Side-chain swaps in a minibinder against an AsnC family regulator

The target was an AsnC family transcriptional regulator from Pseudomonadota, possibly a single domain of the full protein. Its binding site combined one face of a helix with neighboring strands and loops.

Target sequence: MIERTVALLSTQKLGLSMTVFVEVKLSGHGRRYLAEFEEAIIGHPEVLECYTMAGGMDFMLKVVAQDIASYERFLRDHLLQLPHVHEAHSNIAMSTVKRTTELPLD

Starting minibinder, 73 residues: SLSEAERERLLRELVAINDEARRAYANIQRLADKRDNRGEPLSRAERDEFYRSQVRFQELIQAYARVDRLAAQ

Folding the sequences together gives this model.
């Protein structure tokens, strides 16, 4: 019983992640700039999703971290060191109001 | 530039801010889970706590960023 309870708490702990949405602007344009950033981002398991964006910013990232200290370390030591990063704007999600995989079919 | 003692003090402050932010964040997640996953309405006291925890978390994010910049000097 106790071991089973501990396992459930550990699973919840591993699933309890702070989500940060990060807008990234690169210092230059062109296929090479995009490709080098895209290649480098793949090696970071903290980045769950990375989208190319239309408009003023180049990428939108979904990043997970355990707390603000760990996110700030990731930002400083990893994200801002990625090739060609000019700007990064972090938006920490406080709670999920809605999330679904159902598509509006009608 | 910062002395070593000043940097150490700022680093201790960052630990304290992060610890409080973790507690505020945990409160937000607990109350959101109750409302959204367990389908239980929040009491007035719980709604107040939920709101205050969100405000506090935002304050702590800002405080962390300010102290972190000072510690990096």
């Amino acid at each position: 019983m106790i071991e089973r309870t501990v396992a459930l708490l550990s699973t919840q702990k591993l699933g309890l992640s702070m989500t940060v949405f990060v807008e990234v602007k690169l210092s230059g344009h062109g296929r090479r700039y995009l490709a080098e950033f895209e290649e480098a981002i793949i090696g970071h398991p903290e980045v769950l999703e990375c989208y190319t964006m239309a408009g003023g910013m180049d990428f939108m990232l979904k990043v997970v971290a355990q707390d603000i200290a760990s996110y700030e370390r990731f930002l400083r030591d990893h994200l801002l060191q990625l090739p060609h990063v000019h700007e990064a704007h972090s938006n920490i999600a406080m709670s999920t109001v809605k999330r679904t995989t159902e598509l509006p079919l009608d | 530039s910062l002395s070593e003692a000043e940097r150490e003090r700022l680093l201790r402050e960052l630990v304290a801010i992060n610890d409080e932010a973790r507690r505020a964040y945990a409160n937000i997640q607990r109350l959101a889970d109750k409302r959204d996953n367990r389908g239980e309405p929040l009491s007035r006291a719980e709604r107040d706590e939920f709101y205050r925890s969100q405000v506090r978390f935002q304050e702590l994010i800002q405080a962390y960023a300010r102290v972190d910049r000072l510690a990096a000097q």

The site offered nonpolar side chains such as M18, I68, I92 and M94, along with charged D67, E72 and R76, and the binder lay against it with two helices. All structures and changes in binding described here were computed, and none was measured at the bench. Each variant was compared with the working design, meaning the best design up to that point.

1. Y64L replaced a tyrosine on binder helix 2 that rested against target I68, A69 and E72. The variant ranked far below the starting design and was dropped. It could not be placed on the target with confidence. Leucine probably lacked the reach and flat surface with which the ring had covered the target helix.

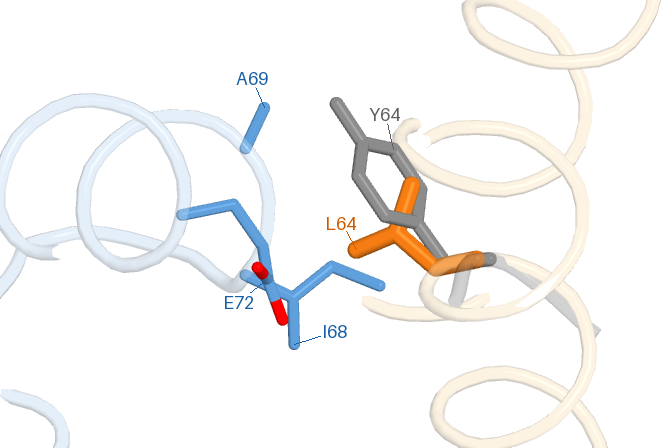
Y64L laid onto the earlier design's pose, with the old side chain in gray, the new one in orange, and target I68, A69 and E72 in blue. In every panel, a dashed line is a polar contact in that particular model; the text counts only contacts that most of the models share.

2. D36E lengthened an acidic side chain on binder helix 1 that only grazed target T96. The ranking was essentially unchanged, and D36 stayed. Glutamate made the same marginal contact, suggesting that an extra methylene mattered little at the edge of the site.

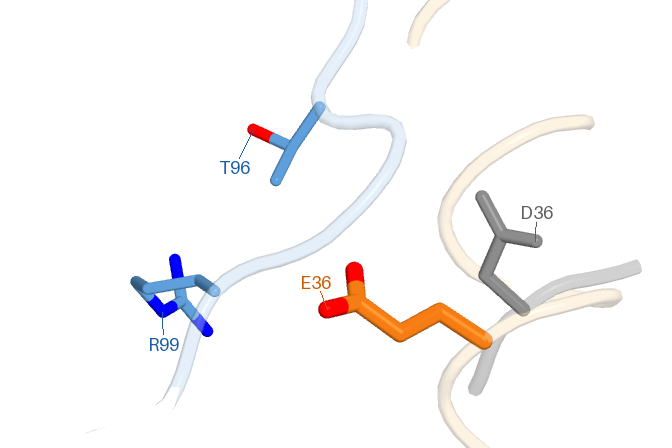
D36E with target T96 and R99.

3. Y25I exchanged a helix 1 tyrosine that hydrogen-bonded to the backbone of target S17 and leaned on M18. This variant was expected to be a much weaker binder and was set aside. No reliable pose emerged. Isoleucine is shorter and has no hydroxyl, so it likely gave up both the backbone bond and the ring's packing.

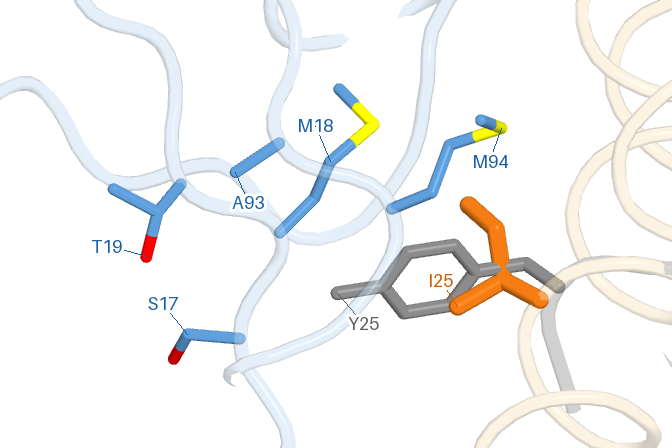
Y25I superimposed on the earlier pose, with target S17, M18, T19, A93 and M94.

4. N18K changed a helix 1 asparagine that lay against target D67 and A69, hydrogen-bonding to D67 and to the A69 backbone. It scored far below the working design, so N18 remained. The binder's placement became uncertain. Although lysine could in principle pair with D67, it probably could not reproduce the close bonds of a short amide that both donates and accepts.

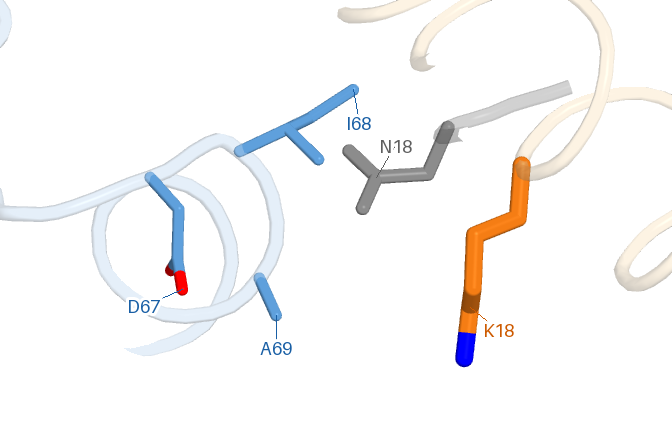
N18K beside target D67, I68 and A69.

5. A21I enlarged a helix 1 alanine that sat against target I68. The swap was computed to be strongly unfavorable and was not kept. The model gave no dependable complex. A plausible reading was that the helix approached I68 too closely to admit a branched side chain, even a nonpolar one.

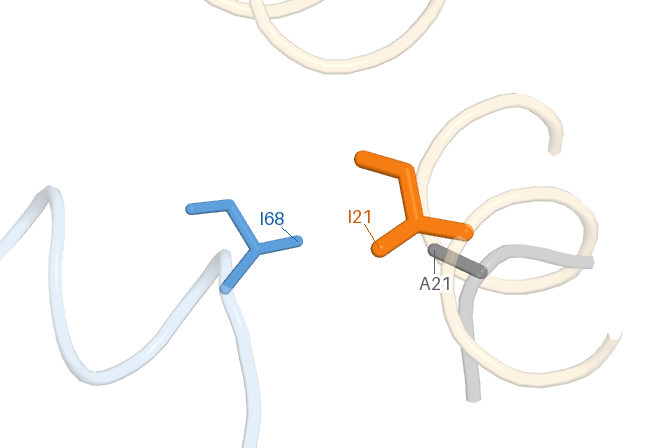
A21I next to target I68.

6. Y64R put arginine in place of the binder tyrosine covering target I68, A69 and E72. By the model, the variant was far less likely to bind, and Y64 stayed. With no trustworthy pose, there was no evidence of a salt bridge to E72. Since neither leucine nor arginine had substituted, the broad aromatic face seemed to matter more than nonpolar character or opposite charge alone.

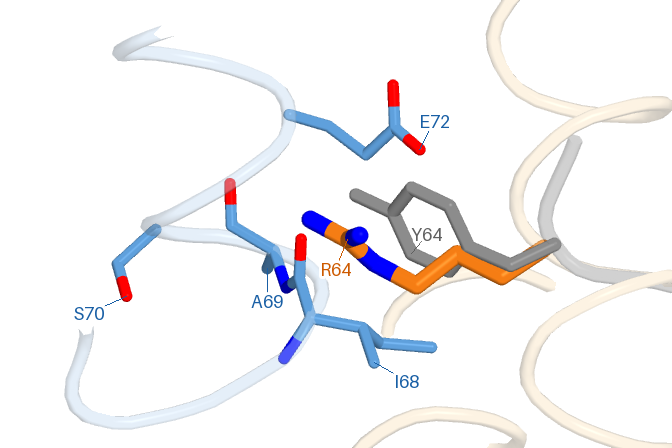
Y64R overlaid on the earlier pose, with target I68, A69, S70 and E72.

7. Q29T shortened a helix 1 glutamine that hydrogen-bonded to the backbone of target M94. The variant ranked much lower and was discarded. Its binding mode was unresolved. Threonine is also polar, but it probably could not reach that backbone, and its branching suits a helix less well.

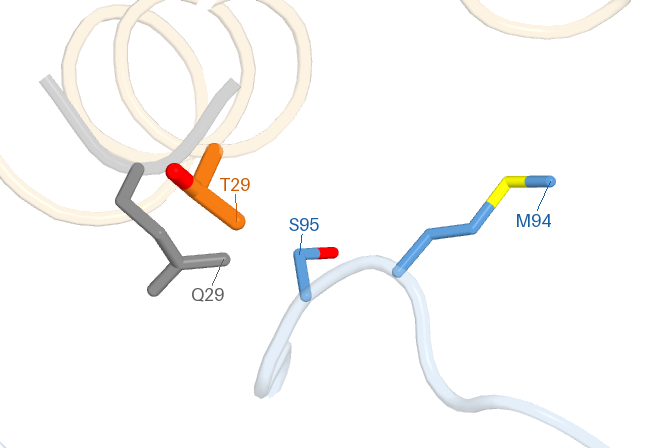
Q29T near target M94 and S95.

8. Y25L+F57Q replaced two binder rings: Y25, which met the target's S17 backbone and M18, and F57 on helix 2, which nestled among target I68, I92 and M94. The pair scored far below the working design and was not carried forward. No convincing complex was predicted. Lost aromatic packing and a lost hydrogen bond were likely causes, though the effects of the swaps could not be separated.

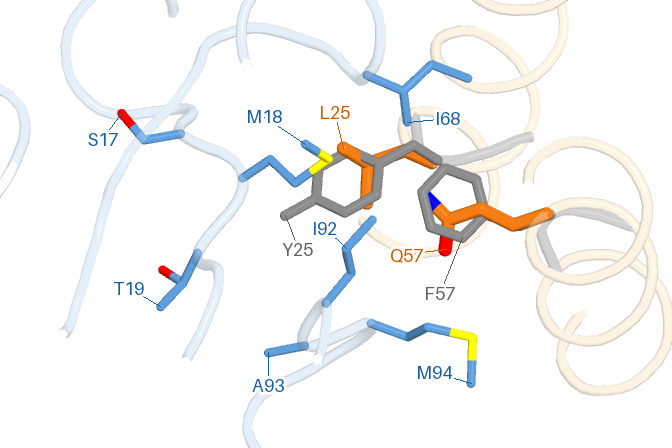
Y25L+F57Q laid onto the earlier pose, with target residues including S17, M18, I68, I92 and M94.

9. A21K introduced a long, charged side chain where the binder's alanine touched target I68. A much weaker binder was predicted, and alanine was retained. The model could not settle on a pose. Together with A21I, this pointed to a shortage of room, since two larger residues of very different chemistry had fared alike.

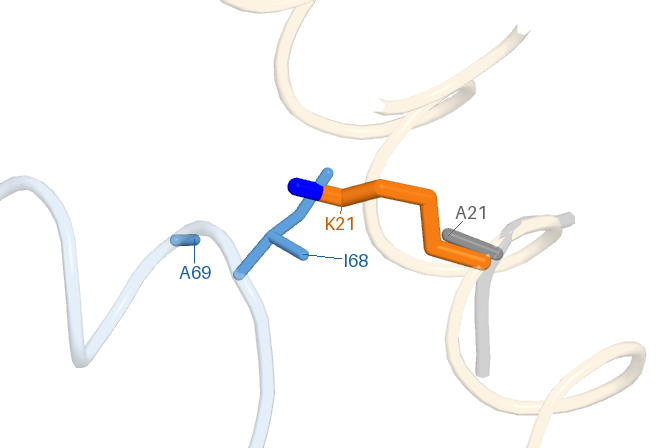
A21K superimposed on the earlier pose, with target I68 and A69.

10. I61W placed tryptophan on helix 2, where isoleucine contacted target I92. The variant ranked higher and became the working design. W61 kept the I92 contact and also reached target I68 and Y71, while binder Q58 lost its packing against target M94. The large indole probably filled spare room between the target's strand and helix, burying more nonpolar surface.

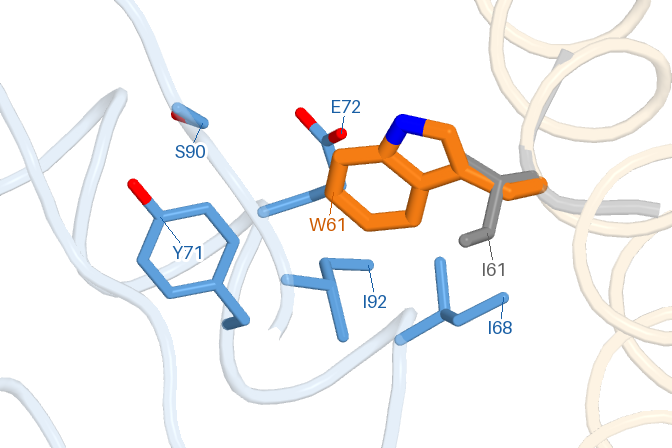
I61W among target I68, Y71, E72, S90 and I92.

11. R22K+Q54E altered both binder helices: R22 lay against target D67 and formed a salt bridge with it, and Q54 rested on target M94. The pair scored above the working design, and both swaps were carried forward with W61. K22 preserved the contacts with D67, while E54 stayed on M94 and added a hydrogen bond to target S95. Binder F57 also gained contact with target M18, and binder W61 with target V20. The new bond and closer seating may have explained the gain, but neither swap was tested alone.

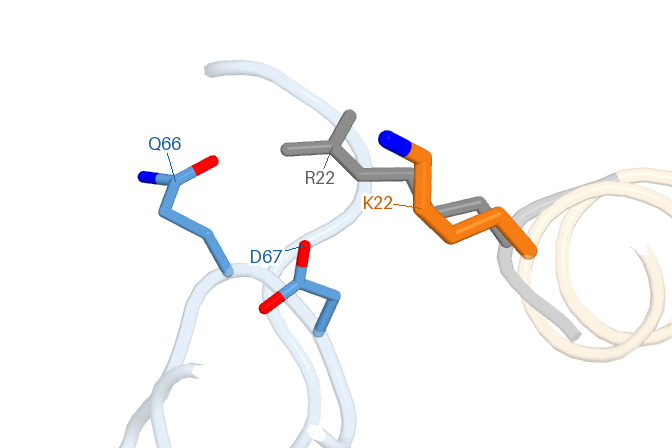
R22K with target Q66 and D67.

12. D68R reversed the charge of a helix 2 aspartate that sat near the like-charged target E72 and formed a salt bridge with target R76. The variant ranked about level with the working design and was not adopted. Binder R68 packed against E72 and paired with its charge, but now lay close to the positive R76. One attraction and one repulsion had apparently been traded for another of each.

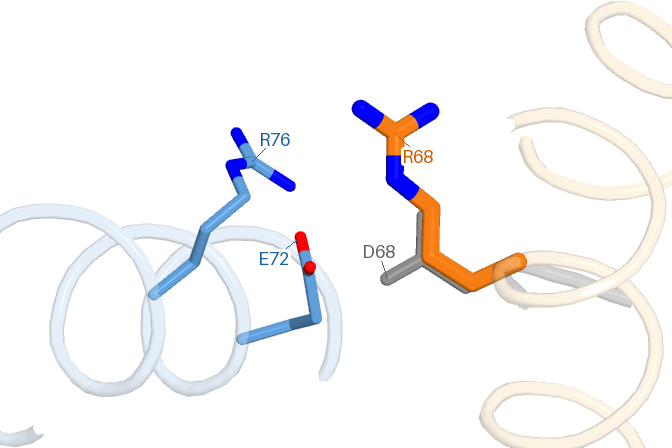
D68R alongside target E72 and R76.

13. A65R extended a helix 2 alanine that only brushed target E72. Predicted binding stayed about the same, so the working design kept A65. Arginine scarcely engaged E72 either. Elsewhere, binder Y25 gained a hydrogen bond to the target A93 backbone but lost packing against S17, and binder Q58 regained target M94. The bond from binder E54 to target S95 and the contact of binder F57 with target M18 disappeared. These shifts may have roughly cancelled.

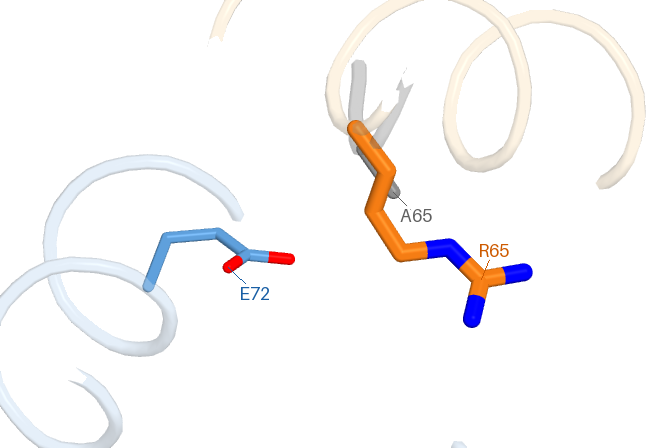
A65R near target E72.

14. F57I removed the binder ring that touched target M18, I68, I92 and M94. The change was computed to be highly unfavorable, and F57 remained. No pose was reliable enough to read contacts from. Isoleucine preserved nonpolar character but was probably too small and differently shaped to span this patch.

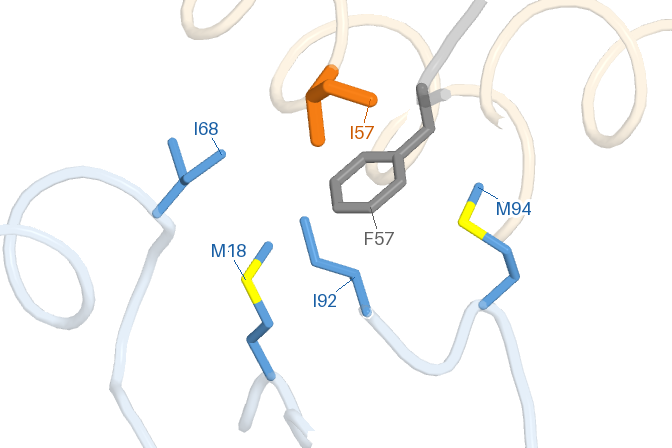
F57I with target M18, I68, I92 and M94.

15. Q58F+Y64A changed a helix 2 glutamine in slight contact with target M94, along with the binder tyrosine lying on target I68, A69 and E72. The model judged this variant much less likely to bind, and neither swap was kept. Its position on the target was uncertain. Loss of the ring was the likelier cause, given the earlier Y64 variants, but the effect of Q58F alone remained unknown.

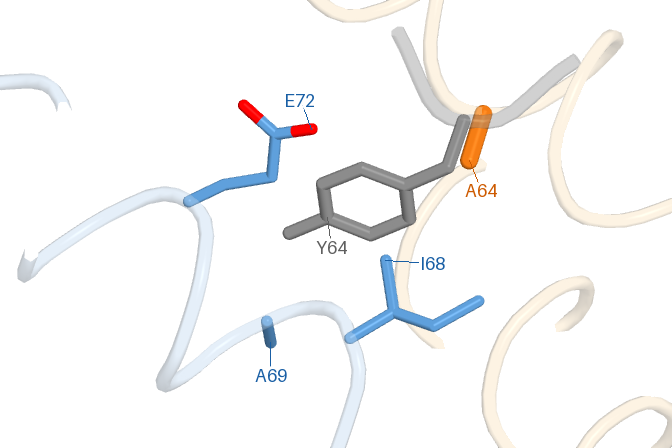
Y64A overlaid on the earlier pose, with target I68, A69 and E72.

16. A65F put phenylalanine at the binder alanine that just skimmed target E72. The variant ranked higher and became the working design. F65 packed against target I68, Y71 and E72, while binder D68 gained packing against E72 and lost its salt bridge to target R76. Because arginine here had made little difference, the gain probably came from a nonpolar ring lying on the target helix, rather than from size alone.

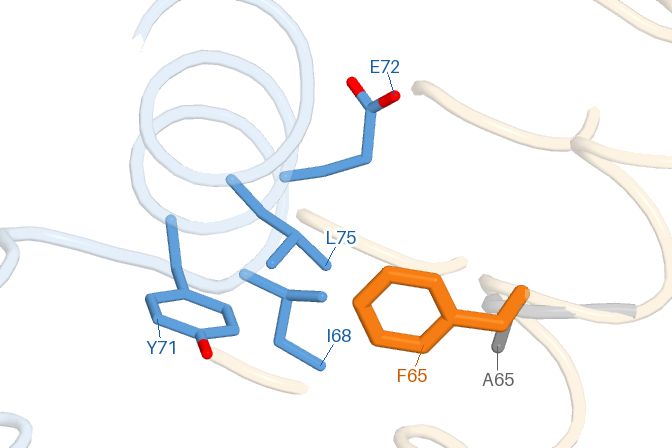
A65F with target I68, Y71, E72 and L75.

The best design overall carried R22K+Q54E+I61W+A65F. It ranked far above the starting design, and its interface was predicted with confidence.

Final sequence: SLSEAERERLLRELVAINDEAKRAYANIQRLADKRDNRGEPLSRAERDEFYRSEVRFQELWQAYFRVDRLAAQ

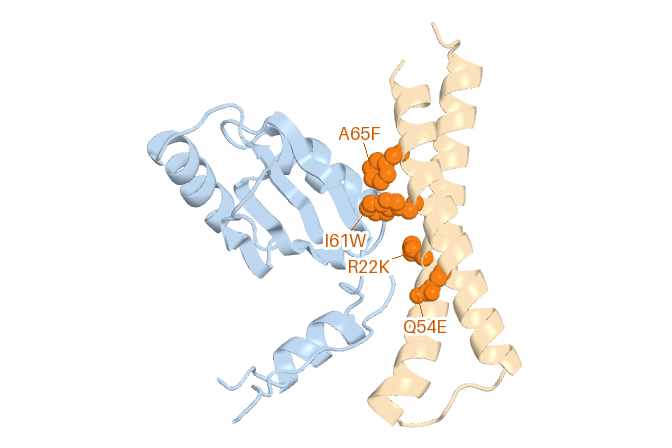
The whole final complex, with the target in pale blue, the binder in pale orange, and side chains that differ from the start as orange spheres.

For this target, the predictions favored an aromatic face on binder helix 2. F57 covered target M18, I68, I92 and M94, and W61 reached from target V20, S90 and I92 across to I68 and Y71. Binder Y64 and F65 lay along the target helix around I68 and E72. Added rings helped at positions 61 and 65, where there seemed to be room to fill.

On binder helix 1, the predictions favored a small residue at 21 and well-placed polar groups: N18 bonding to target D67 and the adjacent backbone, Y25 to the target S17 backbone, and Q29 to the target M94 backbone. Either arginine or lysine at binder position 22 paired with D67, and lysine there was favored together with glutamate at 54, which bonded to target S95.

The swaps to avoid, by the model, were those that enlarged binder A21, removed the rings at 25, 57 or 64, or traded the amides at 18 and 29 for side chains of different reach. Charged swaps at binder positions 36, 65 and 68 brought no clear predicted gain.